# Designing a minibinder for a Spirosoma DUF4468 protein

How does a small protein hold a surface that mixes greasy side chains, charged groups and exposed strand backbone? It must cover the hydrophobic parts without stranding polar groups away from water. That is the problem posed by this site on a DUF4468 domain-containing protein from Spirosoma, whose sequence here may represent a single domain.

Target sequence: MRYYLTGLLLFLGLLPTGGHAQPIEPSRGDKVIELTTSLSDTAMFRTIGRILVEEGYTYKADKTGFIFQTAEKPLPESPAFHYSVTIVINQKKIRLTGLLYNTVKFIRRRKPKVDKGIPIDFRTGKNDMRGPAFNQLDELAHSFTTPLITSITAYSRR

The starting 66-residue binder: MIEFKEKVVEVLERVEGVVVEESRIEGENVVVKFKYYGEPVQITMSISVDRKDIPALINHVIELIQ

Computed backbone of the complex, before any changes:
Amino acid sequence: MRYYLTGLLLFLGLLPTGGHAQPIEPSRGDKVIELTTSLSDTAMFRTIGRILVEEGYTYKADKTGFIFQTAEKPLPESPAFHYSVTIVINQKKIRLTGLLYNTVKFIRRRKPKVDKGIPIDFRTGKNDMRGPAFNQLDELAHSFTTPLITSITAYSRR
Amino acid sequence: MIEFKEKVVEVLERVEGVVVEESRIEGENVVVKFKYYGEPVQITMSISVDRKDIPALINHVIELIQ
Repeated sequence: MRYYLTGLLLFLGLLPTGGHAQPIEPSRGDKVIELTTSLSDTAMFRTIGRILVEEGYTYKADKTGFIFQTAEKPLPESPAFHYSVTIVINQKKIRLTGLLYNTVKFIRRRKPKVDKGIPIDFRTGKNDMRGPAFNQLDELAHSFTTPLITSITAYSRR
Repeated sequence: MIEFKEKVVEVLERVEGVVVEESRIEGENVVVKFKYYGEPVQITMSISVDRKDIPALINHVIELIQ
């Protein structure tokens, strides 16, 4: 059952150790930031709601589903782009994802189109603002962390 | 103003599948009509946009229409 490369990958931060995990880094195309918490989902929901206000987000929240959906916020480096964040808490796991928008109007097949956003993922290309937008998501995720209580445990495509 | 429009067209023309058909300035906007793999698309971009952002803005539009 053991994948023999798992031992090598364990040094790459895939193994939680209960206090001091290996640093976890995103890879190109990752779009989900996952944290794990020892708090109850209700307590984590309250904590995230407070942090979102402190970090300047406007949001709608669903207390039953433990879901936050933020309003669009300008990307600091390039305010012609906006981003939004979705946060879902379930069974002591927190998953962040986001959408990137811009201000260019376009018409396709003679119909004006509303920018529905594109998924934010980890990118390093100079002309792809998904990279800077992912950094905003990651910065927000790090603001949720608390030593011994809440930590980032995965970056993933799904 | 004319250099802004030329930059927008230049960036668009580098994109695979794009054939630019028309570009013009309308007030404070650049309007570009092109075909993307044969599908007609028109974009309108404010000339007040920072020129450094033109490639990223076009990349975003292309991602939206794929």

All structures and all effects of sequence changes come from computational prediction, not measurement. The binder lays its third strand alongside a target strand and rests its second helix on the neighbouring surface. Each mutant is made from, and compared with, the running best, initially the starting design.

## The paired strand and the helix beside it

Problem: Is E39D expected to be affinity-enhancing or affinity-reducing?

Solution: Expected to be reducing. Glu39, on the binder's third strand, forms a salt bridge with target Arg109. Aspartate keeps the charge on a shorter side chain, but this mutant cannot be placed reliably on the target, so the cause is unclear.

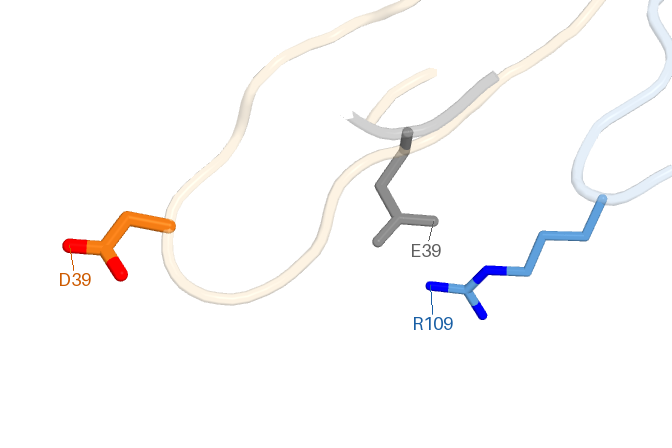
E39D overlaid on the earlier pose near target Arg109, with the old side chain gray, the new one orange and target residues blue. Throughout, dashed lines are the polar contacts of just the one model drawn; the text counts only contacts that most of the models share.

Problem: Does E39G hurt the binder's predicted binding?

Solution: Yes, it hurts. Glycine cannot bridge to target Arg109, and again no dependable complex emerges. Its flexibility might loosen the strand, though that is an inference.

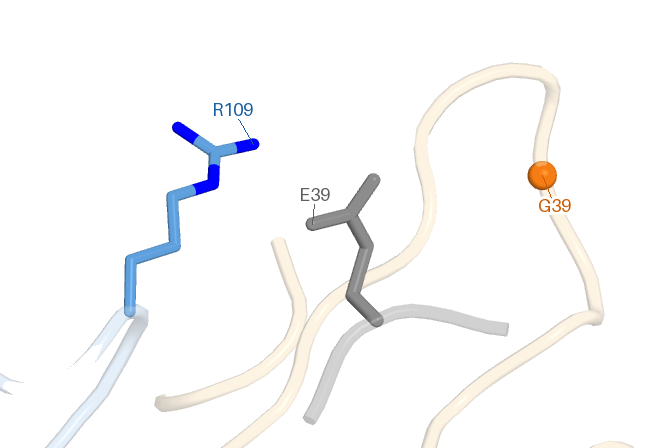
E39G overlaid on the earlier pose near target Arg109.

Problem: Is the Q42W mutant's predicted binding stronger or weaker?

Solution: Weaker. Binder Gln42 pairs with target Ile107 through backbone hydrogen bonding and also rests against it. Tryptophan offers more hydrophobic surface, yet the docking becomes uncertain. The bulky ring may disturb the strand pairing.

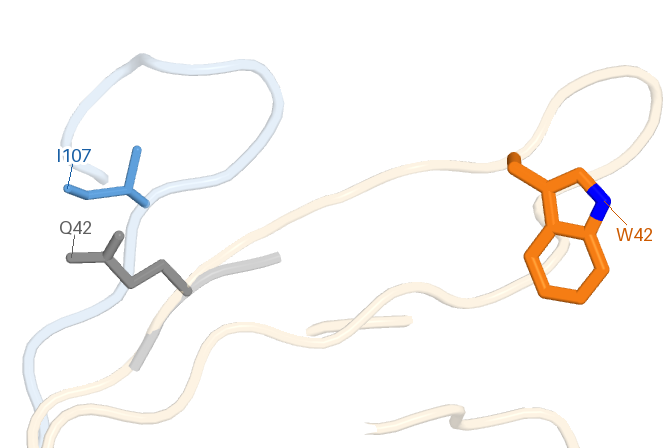
Q42W overlaid on the earlier pose beside target Ile107.

Problem: How does L64M look for predicted binding?

Solution: Unremarkable, with binding about unchanged. Leu64, near the end of the binder's second helix, touches target Phe106, Asp115 and Ile118. Methionine lets go of Ile118, while binder Ile43 picks up Phe106. One flexible hydrophobic residue seems able to replace another here. The edit is not kept.

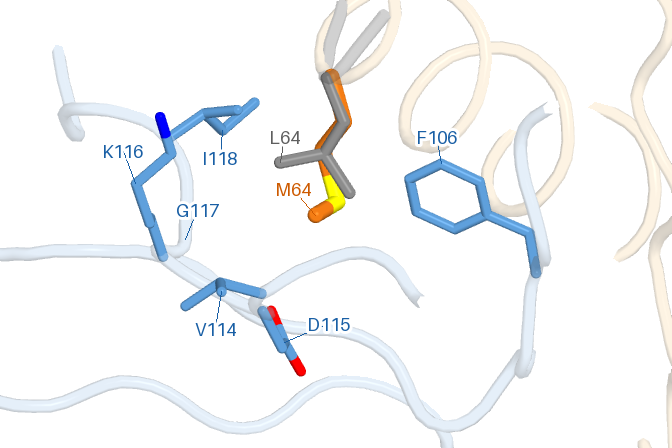
L64M among target Phe106, Asp115 and Ile118.

Problem: Suppose E39A is introduced. What happens to modelled binding?

Solution: Probably little change, and Glu39 stays. Alanine gives up the salt bridge to target Arg109 and makes no lasting contact. That bridge therefore looks dispensable, and its loss alone cannot explain the aspartate and glycine results.

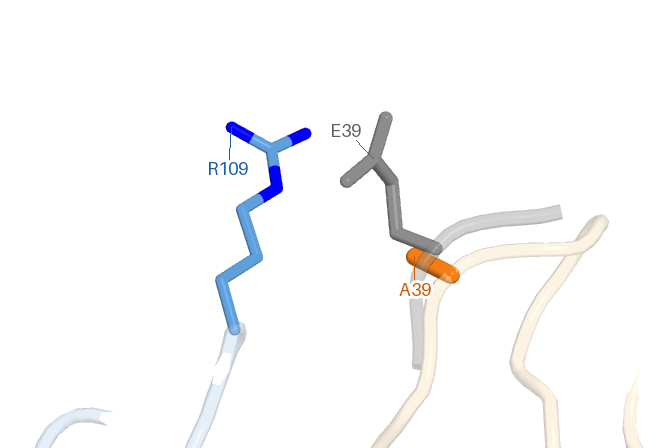
E39A near target Arg109.

## Around the helix's C-terminal turns

Problem: After V61F, is the binder predicted to attach better than before?

Solution: No, about as before, so the edit is dropped. Val61, in the binder's second helix, leans on target Val104; phenylalanine reaches Phe106 instead. Binder His60 gains a hydrogen bond to target Asn102, while binder Ile65 stops packing against target Arg108. These exchanges may cancel.

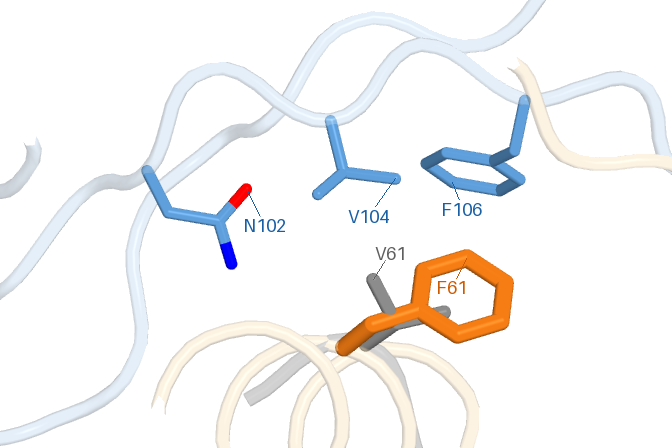
V61F beside target Asn102, Val104 and Phe106.

Problem: Should we expect V61T to raise or lower affinity?

Solution: Raise it greatly, and this mutant becomes the running best. Threonine has valine's shape, with a hydroxyl replacing one methyl. It keeps target Val104, adds Phe106 and hydrogen-bonds to Asn102. The backbone of binder Leu57 also bonds to Asn102, and binder Val49 settles on target Ala80. The likely advantage is a polar partner for Asn102 that needs no extra room.

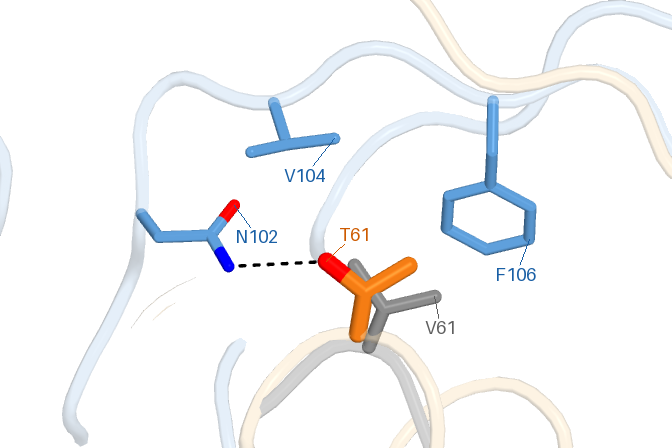
V61T with target Asn102, Val104 and Phe106.

Problem: Does I65A harm binding in the prediction?

Solution: Yes, severely. Ile65, at the end of the binder's helix, lies against target Phe106 and Arg108. Alanine retains the backbone hydrogen bond to Arg108 but loses the packing on both, and binder Val49 leaves target Ala80. This position appears to need a substantial hydrophobic side chain.

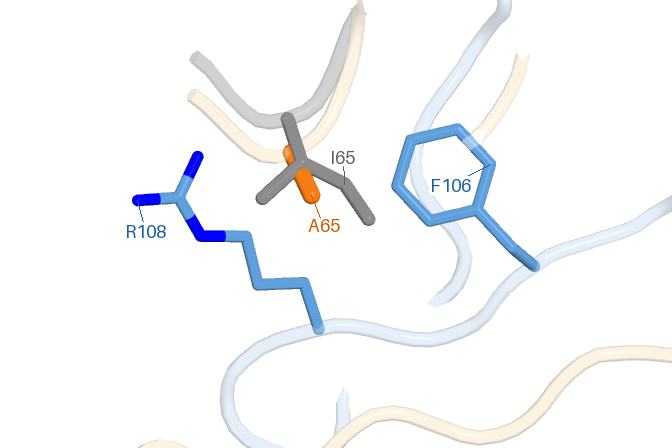
I65A beside target Phe106 and Arg108.

Problem: Which word fits the computed binding of E63M, stronger or weaker?

Solution: Neither; it is about equal, and the running best stands. Glu63 in the binder's helix touches target Ile118 and forms a salt bridge with Arg130. Methionine keeps only Ile118. Exposed charge pairs often contribute little, because water competes for both partners.

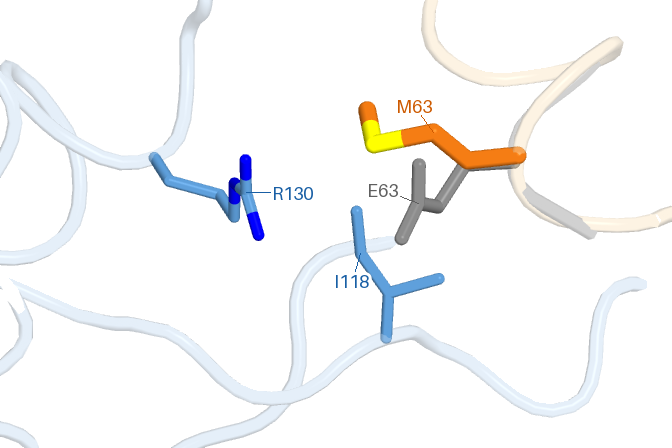
E63M near target Ile118 and Arg130.

Problem: What is the predicted outlook for L64Y?

Solution: Poor; binding deteriorates sharply. Like leucine, tyrosine touches target Phe106 and Ile118. It trades Asp115 for Gly117 and hydrogen-bonds to the backbone of target Val114 and Lys116, but binder Val49 loses target Ala80. The rigid ring may shift the helix in a way that flexible methionine does not.

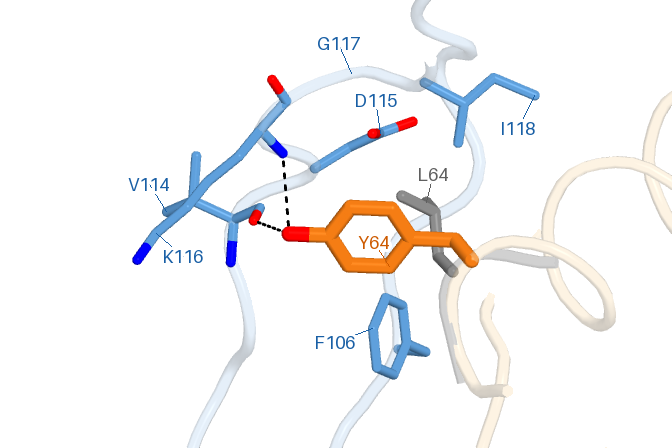
L64Y among target Phe106 and the stretch from Val114 to Ile118.

Problem: Suppose M1S, R14E, E39D and E63M are introduced together. What happens to predicted binding?

Solution: It improves, and all four edits enter the running best. Binder positions 1, at the terminus, and 14, in the first helix, stay out of steady contact. Glu39 in the previous design bridges target Arg108 and Arg109, whereas Asp39 bridges only Arg108. Met63 trades the salt bridge to target Arg130 for packing against it and keeps Ile118.

The contacts do not explain the gain, and no single edit can be credited. E39D was unfavorable alone in the starting design, so an edit's past result need not carry over to a new sequence.

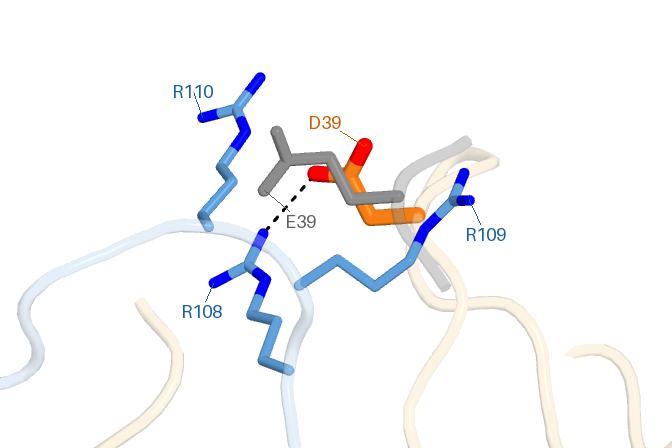
E39D, one edit of this mutant, near target Arg108, Arg109 and Arg110.

Problem: With T61K, does the modelled binder attach better?

Solution: No, much less well. Lysine keeps threonine's contacts with target Asn102 and Phe106, packs against Val104, bonds to its backbone and forms a salt bridge with Asp115. Meanwhile binder Val49 loses target Ala80. Since bulky phenylalanine was tolerated, the trouble is plausibly the cost of burying a charge, more than size alone.

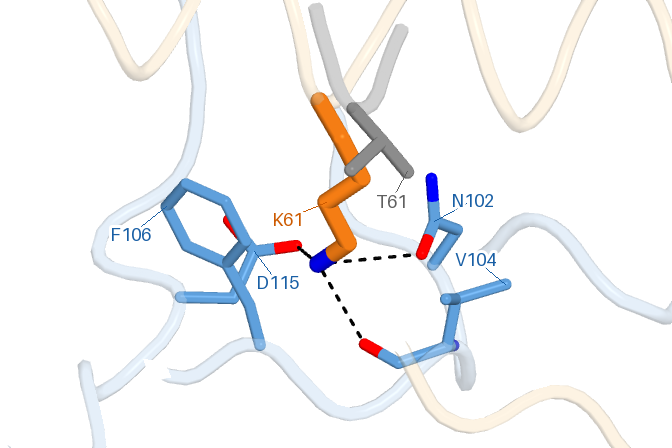
T61K among target Asn102, Val104, Phe106 and Asp115.

## Across the strand, loop and helix

Problem: Is V41M expected to enhance or reduce affinity?

Solution: Reduce it, by a wide margin. Val41, on the binder's third strand, only grazes target Ile107 and Arg108, yet with methionine there is no convincing bound arrangement. Valine's branched shape favors strands and may help hold this one in position.

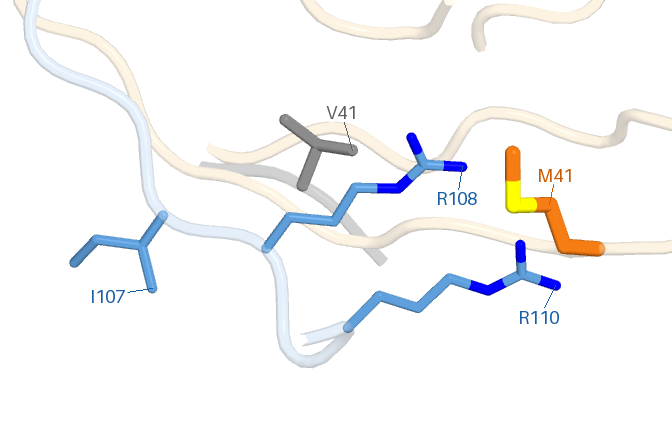
V41M overlaid on the earlier pose near target Ile107, Arg108 and Arg110.

Problem: Does V49E hurt computed binding?

Solution: Yes, it does. Val49, in a binder loop, rests on target Ala80, while glutamate finds no stable partner. Binder Lys52 also loses its hydrogen bonds to target Ser78 and the Glu77 backbone. A charged group seems ill suited to this small hydrophobic contact.

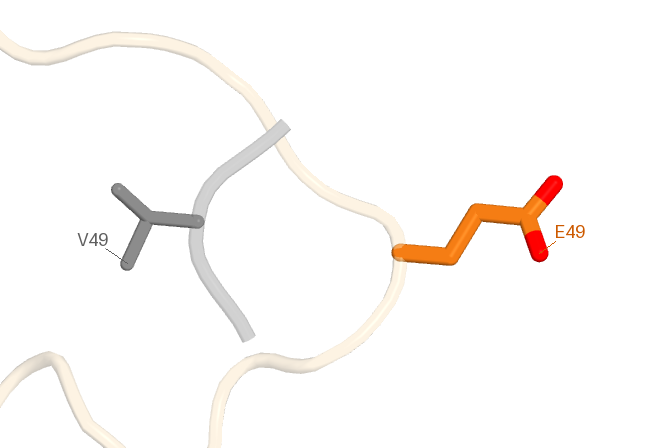
V49E, with the old binder overlaid on the new pose and no target residue near enough to draw.

Problem: With V41Y, D53T, T61L and M63E combined, is predicted binding stronger or weaker?

Solution: Far weaker, with no trustworthy pose. The edits enlarge the binder's strand residue 41, replace the aspartate that bonds to target Ser78, remove the hydroxyl serving target Asn102 and restore a charge by target Arg130. Their effects cannot be separated.

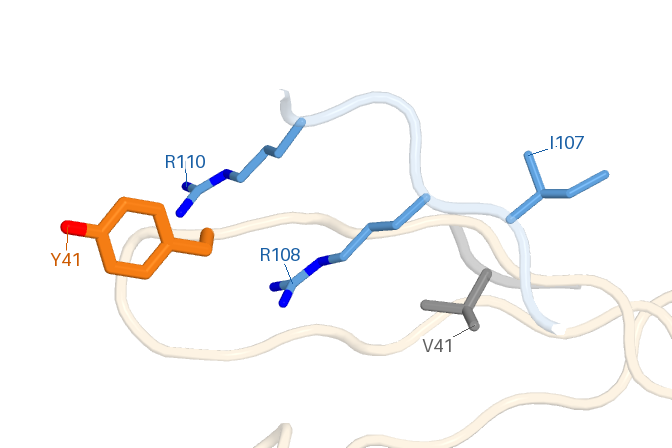
V41Y, one edit of this mutant, overlaid on the earlier pose near target Ile107, Arg108 and Arg110.

Problem: How do D39K, V49S, A56F and N59Y together look for predicted binding?

Solution: Poor; binding declines. Binder Lys39 swaps a salt bridge for like charge near target Arg108, and Ser49 loses target Ala80. In the binder's helix, Phe56 adds target Asp128 to alanine's contacts with Phe81, Asn127 and Met129, while Tyr59 packs against Asn127 instead of bonding to its backbone. Binder Thr61 gains target Val104, but Lys52 loses its bond to target Ser78 and Ile65 its packing on target Arg108. Repulsion and lost contacts may both contribute, though no edit is isolated.

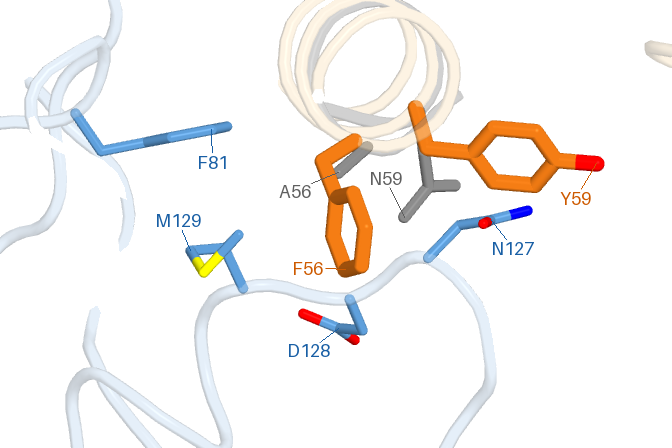
A56F and N59Y near target Phe81, Asn127, Asp128 and Met129.

Problem: If I65M is introduced, what happens to modelled binding?

Solution: It improves, giving a new running best. Methionine preserves isoleucine's packing on target Phe106 and Arg108 and the backbone bond to Arg108. Binder Asp39 now also lies against target Arg109, and binder Ile43 against Phe106. A long, flexible side chain may supply the coverage alanine lacked while letting the strand settle closer.

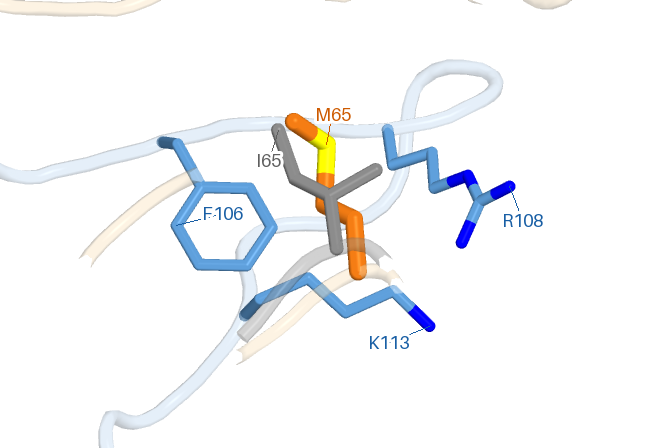
I65M beside target Phe106, Arg108 and Lys113.

Problem: After V41L, is the binder predicted to attach better?

Solution: No, far less well. Leucine is just one carbon larger than the valine that skims target Ile107 and Arg108, yet the complex can no longer be modelled with confidence. As with methionine, added length or lost branching next to the backbone may upset the binder's strand.

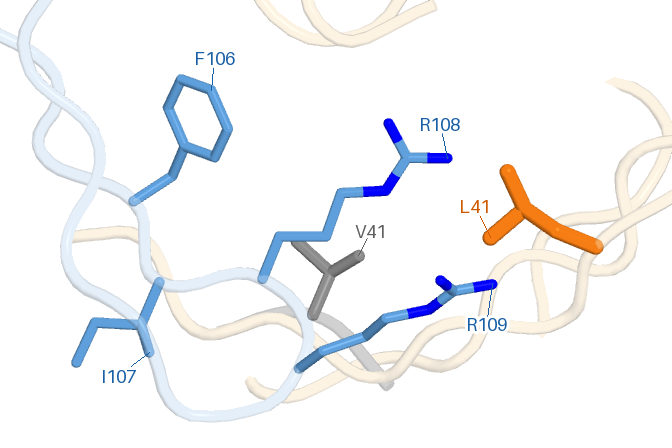
V41L overlaid on the earlier pose near target Phe106 through Arg109.

Problem: Are V41Y, M45Y, A56M and H60W together expected to enhance or reduce affinity?

Solution: Reduce it heavily, leaving no credible pose. Besides Val41, the edits replace binder Met45, which touches target Val104, and binder Ala56, which faces target Phe81, Asn127 and Met129. They also remove binder His60, which nestles among target Phe81, Leu100, Tyr101, Asn102 and Ile118 and bonds to Asp115. Every replacement is larger, so crowding is plausible, but none can be singled out.

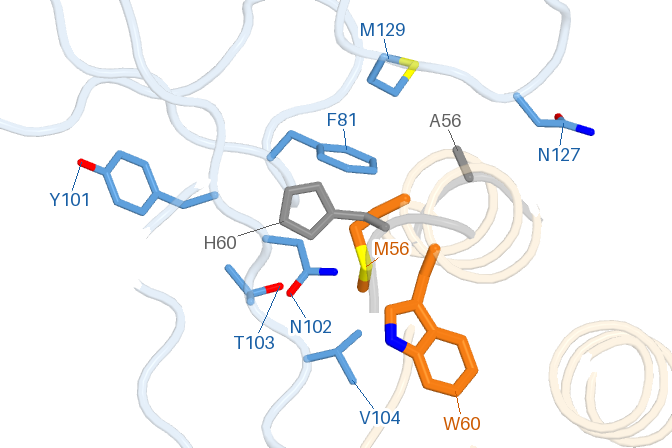
H60W and A56M overlaid on the earlier pose near target Phe81, Tyr101, Asn102, Asn127 and Met129.

## What the target asks of a binder

The overall best design carries M1S, R14E, E39D, V61T, E63M and I65M. Its modelled interface is confident, and its predicted binding is far better than the starting design's.

Final sequence: SIEFKEKVVEVLEEVEGVVVEESRIEGENVVVKFKYYGDPVQITMSISVDRKDIPALINHTIMLMQ

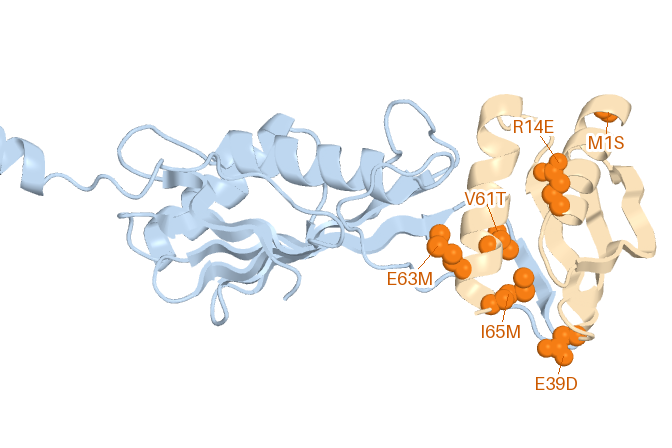
The final complex, with the target pale blue, the binder pale orange and side chains that differ from the start as orange spheres.

The predictions favor a binder strand whose Pro40, Gln42 and Thr44 pair with the backbone of target Arg109, Ile107 and Lys105, with valine retained at binder position 41. Beside it, they favor a helix with small, polar Thr61 bonding to target Asn102, leucine or methionine at 64, and methionine at 65 covering target Phe106 and Arg108.

Binder Ile43, Met45, Leu57 and His60 cover more of the hydrophobic surface, though none is tested alone. The modelled contact of binder Val49 with target Ala80 looks worth preserving, since several weaker mutants lose it. Salt bridges from binder positions 39 and 63 appear optional.

The predictions disfavor larger residues at binder position 41, glycine at 39, tryptophan at 42, glutamate at 49, lysine at 61, tyrosine at 64 and alanine at 65. Here, a close fit appears to matter more than additional hydrogen bonds or charge pairs.